# Side-chain swaps in a minibinder against a UPF0125 protein

A phenylalanine on a loop is the most distinctive residue of this site on HMPREF1487_06685, a UPF0125 protein from Gammaproteobacteria. The site also takes in strands that mix hydrophobic and charged side chains.

The target sequence is: MAERITIEVALALHDEQALIAQEVPVGTTVREALELSGMAERFPKVPIDTLAVGLFGKVIPDADTRVLEAGDRIELYRPLIADPKEARKRRAELAKARKEGGAD

The starting design, a helical minibinder of 66 residues, is: QLSPEEYIERFVEMFARFLKERTADEGGVSYEEQVDHTLKTLSRMFGGPSEELLEFIERIIKRVLQ

Each mutant is made from the current lead, the best design so far, and compared with it. Every structure and every effect on binding here is a computed prediction, not a measurement.

## Thr41Trp and Met45Ile

Is Thr41Trp with Met45Ile expected to enhance affinity or reduce it? It is expected to reduce it. The swaps put a bulky ring and a β-branched side chain on the binder's second helix. Neither the start nor the mutant can be placed reliably on the target, so no contacts explain the drop. The start remains the current lead.

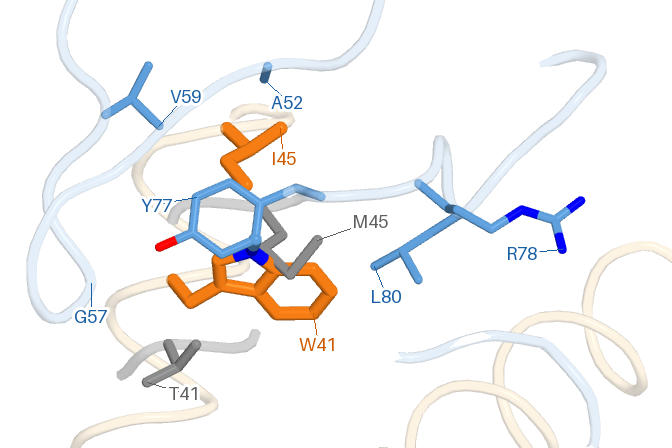
Thr41Trp and Met45Ile near target Gly57, Tyr77 and Arg78, with the old binder laid onto the new pose, old side chains in gray, new ones in orange and target residues in blue. Only one of the repeated predictions is pictured each time, with dashes for its possible hydrogen bonds; the text follows the consensus of the predictions, so the two can differ.

## Phe11Ile and Arg22Leu

Would the mutant with Phe11Ile and Arg22Leu bind better or worse than the current lead? Worse, by prediction. The binder's first helix gives up an aromatic ring and a positive charge for aliphatic side chains. Its placement is still uncertain, so the cause stays open, and neither swap is kept.

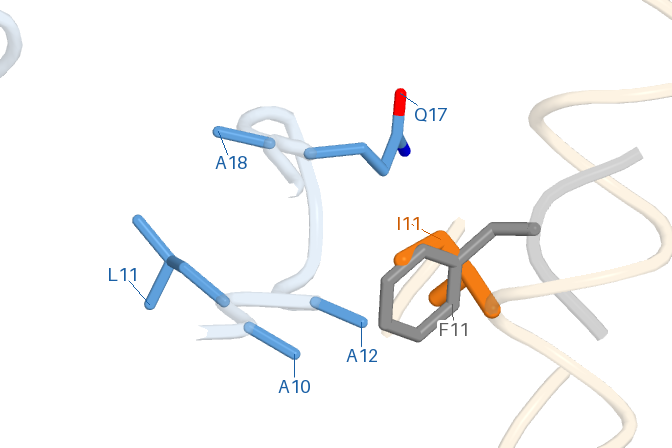
Phe11Ile beside target Ala10, Ala12 and Gln17.

## Glu26Phe and Met45Arg

Would Glu26Phe with Met45Arg make binding weaker or stronger? Most likely weaker, the prediction says. An acid on the first helix becomes aromatic, and a hydrophobic residue on the second becomes charged. With no dependable pose before or after, neither swap can be singled out, and both are dropped.

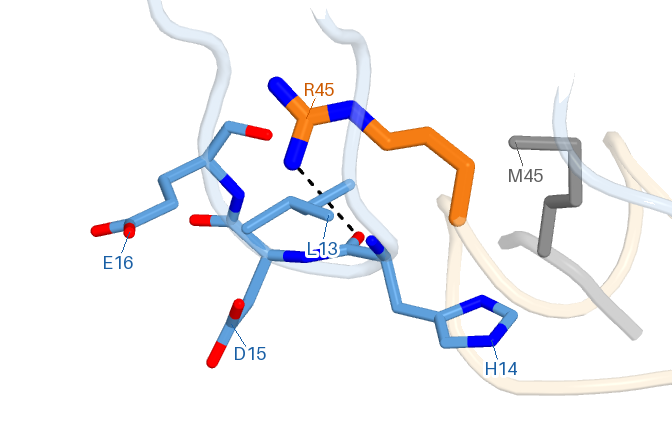
Met45Arg near target His14, Asp15 and Glu16, with the old binder laid onto the new pose.

## Leu19Ser

Does Leu19Ser raise predicted binding? It does. The binder now takes a defined position on the target, although Ser19, on its first helix, makes no consistent contact there. Perhaps leucine's bulk obstructs docking and a small polar side chain makes room, but that is an inference. This mutant becomes the current lead.

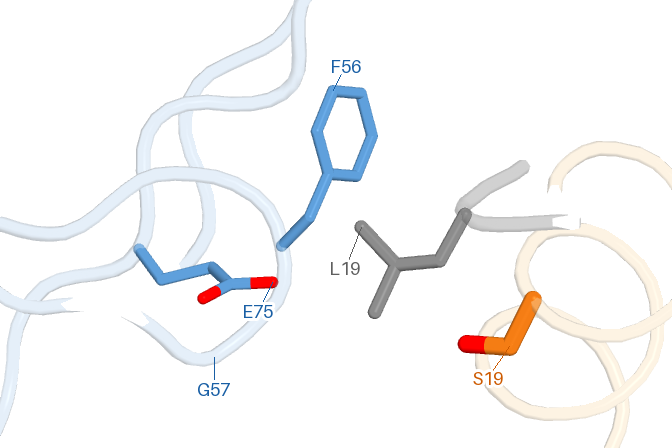
Leu19Ser with target Phe56, Gly57 and Glu75.

## Ile8Val and Gly47Ile

Are Ile8Val and Gly47Ile together expected to enhance or reduce affinity? They are expected to reduce it sharply. In the current lead, Ile8 on the first helix grazes target Gln17, and Gly47 in a loop brushes target Arg78, Pro79 and Ile81. The mutant has no reliable pose. The loop may need glycine's small size or backbone freedom, though the pairing leaves this untested. Both swaps are discarded.

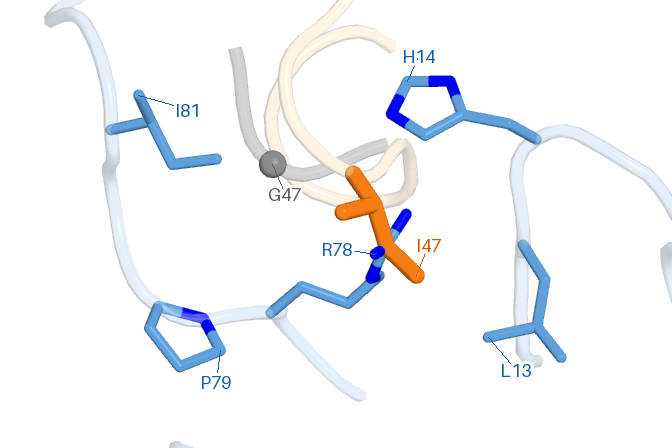
Gly47Ile near target Arg78, Pro79 and Ile81, with the mutant laid onto the earlier design's pose.

## Leu39Trp

Would the Leu39Trp mutant bind better or worse than the current lead? Far worse, as modelled. Leu39, on the binder's second helix, has no regular partner on the target, yet with tryptophan the docking becomes uncertain. Direct contacts do not explain this; the large ring may disturb the packing between the binder's own helices. Leucine stays.

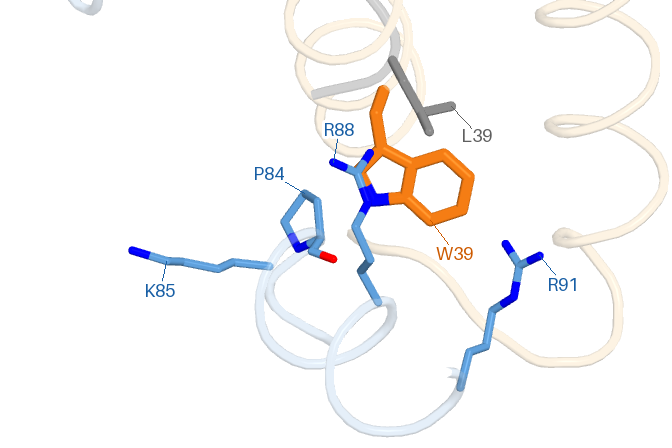
Leu39Trp with target Pro84, Lys85, Arg88 and Arg91, the mutant overlaid on the earlier design's pose.

## Tyr7Arg and Phe18Gly

Would Tyr7Arg with Phe18Gly make binding weaker or stronger? Much stronger, according to the prediction. Both sit on the first helix. Where Tyr7 only skims target Gln17, Arg7 hydrogen-bonds to the backbone of target Asp15. Phe18 rests against target Arg73, whereas Gly18 just brushes that residue and target Phe56.

Elsewhere, binder Phe15 gains packing against target Ala10, and binder Arg22 loses a hydrogen bond to the backbone of target Gly71. Removing the ring at position 18 may let the helix settle closer, but the credit cannot be divided. Both swaps enter the current lead.

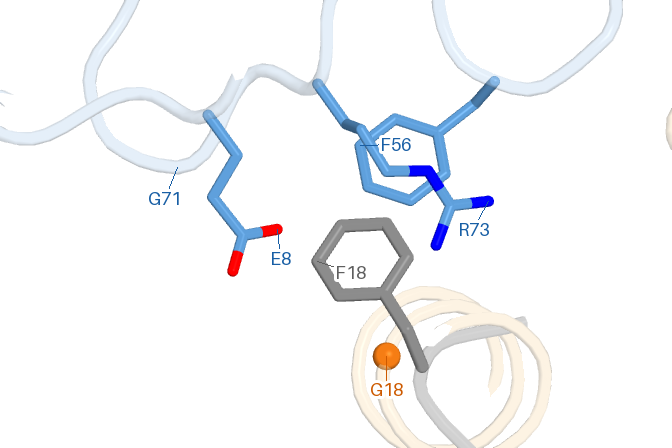
Phe18Gly with target Glu8, Phe56, Gly71 and Arg73.

## Thr41Lys and Phe46Trp

Does Thr41Lys with Phe46Trp raise predicted binding? It doesn't; it lowers it greatly. On the binder's second helix, Thr41 lies against target Gly57, while Phe46 packs against target Ala12 and Gln17 and hydrogen-bonds through its backbone to target Arg78. The mutant cannot be positioned with confidence. Both replacements are larger, so either may overfill a close fit. Neither is kept.

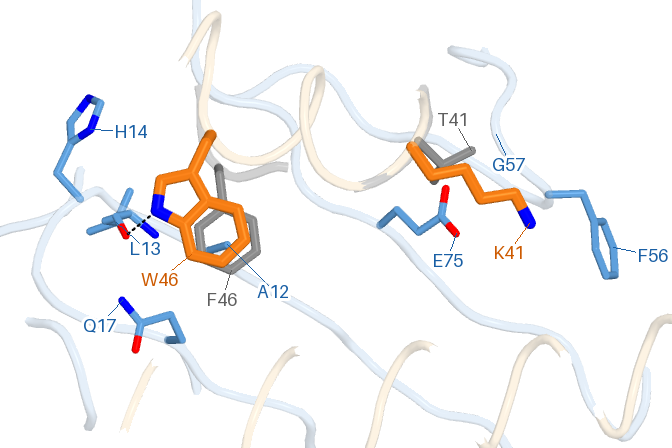
Thr41Lys and Phe46Trp with target Ala12, Gln17, Phe56 and Gly57.

## Ile8Ala and Phe15Leu

Is Ile8Ala with Phe15Leu expected to enhance or reduce affinity? It is expected to reduce it. On the first helix, Phe15 covers target Ala10, Arg73 and Glu75. Leucine keeps the packing and backbone hydrogen bond with Arg73, but trades Ala10 and Glu75 for target Leu19.

Ala8 makes a backbone hydrogen bond to target Gln17, which Ile8 only grazes, and binder Phe11 gains contact with target Leu11. Losing the broad ring at position 15 plausibly outweighs these gains, though the swaps are not separated. The current lead stands.

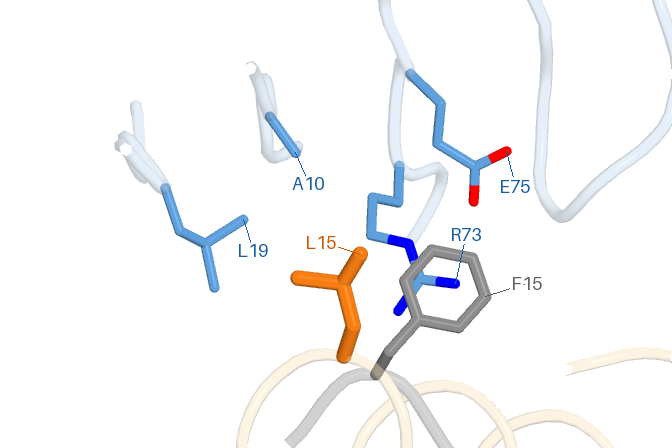
Phe15Leu among target Ala10, Leu19, Arg73 and Glu75.

## Met14Arg and Thr23Phe

Would the mutant with Met14Arg and Thr23Phe bind better or worse than the current lead? Better, by prediction. On the first helix, Met14 hardly reaches target Leu19, whereas Arg14 lies along it and hydrogen-bonds to its backbone, a dual role suited to arginine's long stem and polar tip.

Thr23 has no lasting contact, but Phe23 meets target Phe56, the loop phenylalanine, and binder Ser19 and His37 now pack there too. Either swap could supply the gain, and both are carried forward.

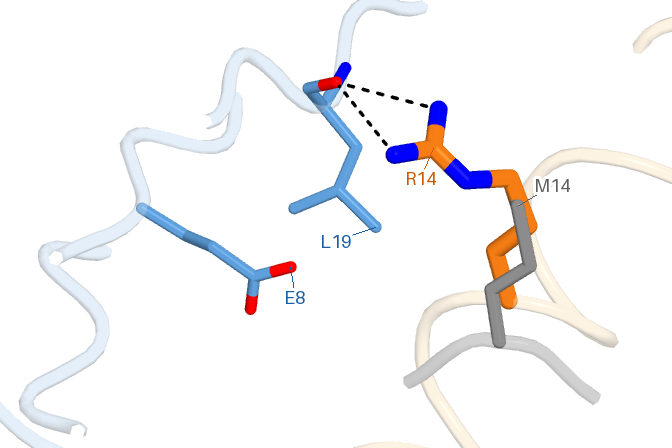
Met14Arg beside target Glu8 and Leu19.

## Phe15Trp

Would Phe15Trp make binding weaker or stronger? Probably neither; the predictions are roughly equal. Tryptophan retains phenylalanine's contacts with target Ala10, Arg73 and Glu75 and adds target Leu19. Gains elsewhere include a salt bridge from binder Arg14 to target Glu8, but binder Ser19 and Met45 lose their packing against target Phe56 and Leu11, respectively. This spot seems to accept either aromatic ring, and the current lead keeps Phe15.

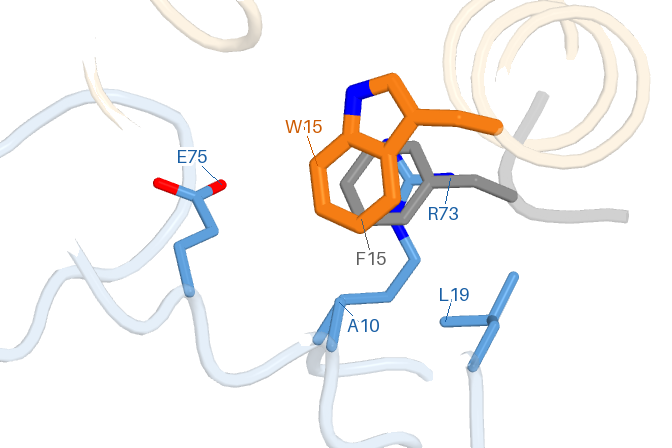
Phe15Trp among target Ala10, Leu19, Arg73 and Glu75.

## Arg14Asp and Ser19Thr

Does Arg14Asp with Ser19Thr raise predicted binding? It doesn't; it lowers it. Thr19 preserves serine's packing against target Phe56 and its hydrogen bond to target Arg73. Asp14, however, loses the bond to the backbone of target Leu19 and scarcely reaches that residue. The short acid, which cannot donate that bond as arginine can, is the likelier cause. Both swaps are set aside.

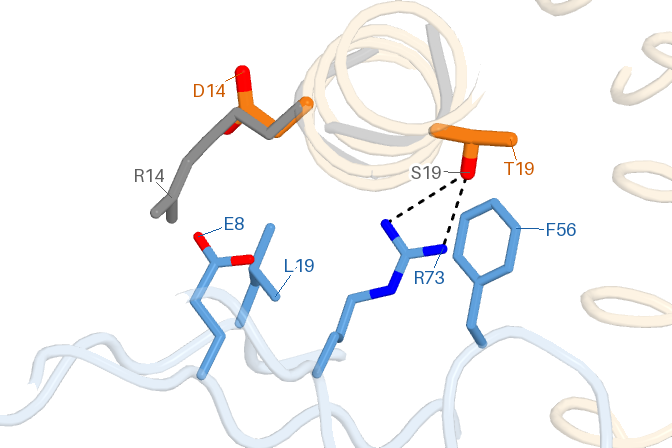
Arg14Asp and Ser19Thr with target Glu8, Leu19, Phe56 and Arg73.

## Arg22Gln and His37Ile

Are Arg22Gln and His37Ile expected to enhance or reduce affinity? They are expected to do neither. On the first helix, Gln22 still leans on target Phe56 but lacks arginine's salt bridge to target Asp72. On the second, Ile37 gives up histidine's packing against Phe56 and its hydrogen bond to that residue's backbone. Binder Ser19 and Phe23 also stop packing there. These contacts may be worth less than they appear, and the current lead is unchanged.

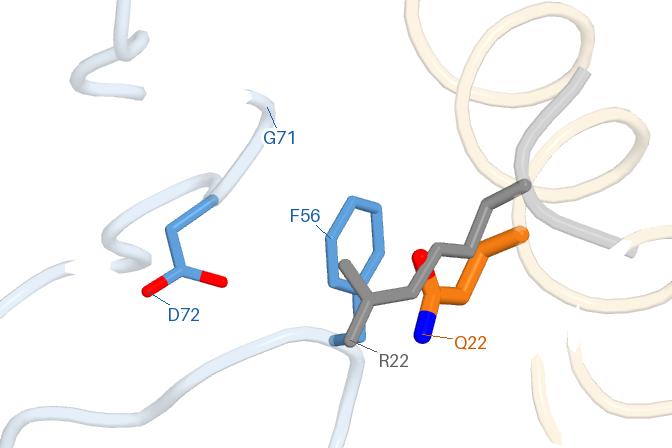
Arg22Gln beside target Phe56, Gly71 and Asp72.

## Arg44Gly and Ser50Glu

Would the mutant with Arg44Gly and Ser50Glu bind better or worse than the current lead? Neither; it is modelled as about the same. Arg44, on the second helix, packs against target Tyr77 and hydrogen-bonds to the backbone of target Gly57. Glycine loses both but keeps the backbone-to-backbone bond with target Arg78, which needs no side chain. Binder loop position 50 makes no stable contact either way. Neither swap is adopted.

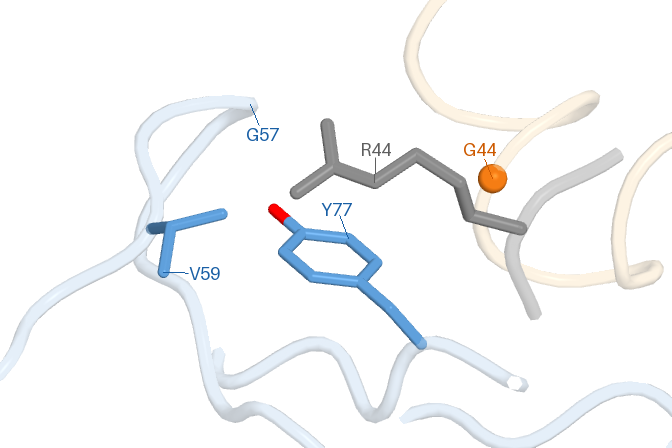
Arg44Gly near target Gly57, Val59 and Tyr77.

## Arg14Phe and Ser19Ala

Would Arg14Phe with Ser19Ala make binding weaker or stronger? Much weaker, the prediction suggests. Neither new side chain can hydrogen-bond, so the links to the backbone of target Leu19 and to target Arg73 vanish, leaving only glancing contacts. Binder Phe15 also slips off target Ala10, although binder Ser50 gains packing against target Arg91. Losing both polar links may explain the size of the fall. The current lead is retained.

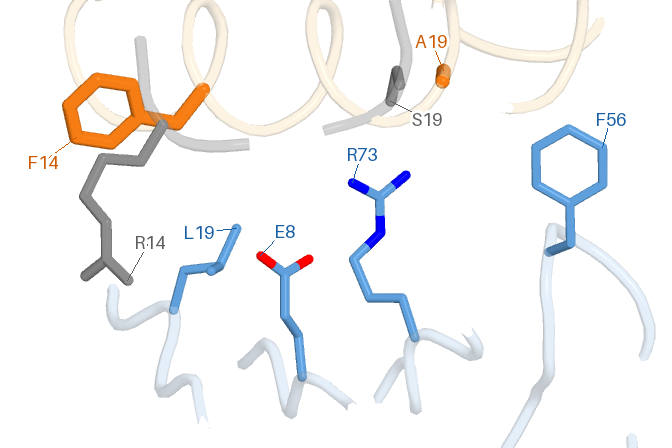
Arg14Phe and Ser19Ala with target Glu8, Leu19, Phe56 and Arg73.

## Arg44Val

Does Arg44Val raise predicted binding? It doesn't; the prediction is flat. Valine keeps the packing against target Tyr77 and the backbone bond with target Arg78, while losing the bond to target Gly57. Since arginine, glycine and valine fare alike, the backbone probably matters more here than the side chain. Arg44 stays.

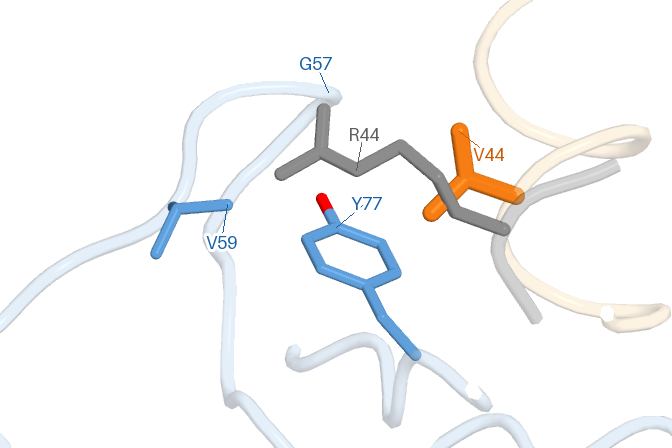
Arg44Val near target Gly57, Val59 and Tyr77.

## The best design and what the target favors

The best design carries Tyr7Arg, Met14Arg, Phe18Gly, Leu19Ser and Thr23Phe. It has a confidently modelled interface and is predicted to bind far better than the start.

Its sequence is: QLSPEERIERFVERFARGSKERFADEGGVSYEEQVDHTLKTLSRMFGGPSEELLEFIERIIKRVLQ

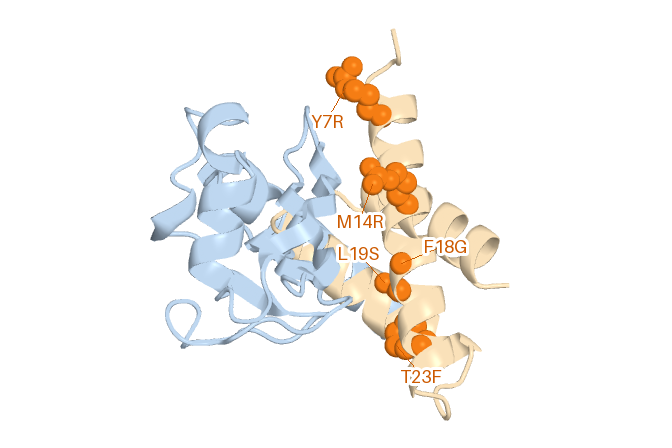
The whole final complex, with the target in pale blue, the binder in pale orange and the side chains that differ from the start as orange spheres.

The predictions favor a hydrophobic center of binder Phe11, Phe15, Met45 and Phe46, laid over target Ala10, Ala12 and their neighbors. Position 15 does equally well with phenylalanine or tryptophan. Around that center, they favor arginines at binder positions 7 and 14 that reach the target's backbone, glycine at 18, and a small hydrogen-bonding residue at 19. Binder Phe23 offers a ring to target Phe56, though that contact seems dispensable, and binder positions 22, 37, 44 and 50 tolerate the swaps tried.

The predictions disfavor added bulk at binder positions 39, 41, 46 and 47, aliphatic replacements for the rings at 11 and 15, isoleucine or arginine at 45, and loss of the hydrogen bonds at 14 and 19. Most of these preferences rest on paired swaps, so the share of each position remains an inference.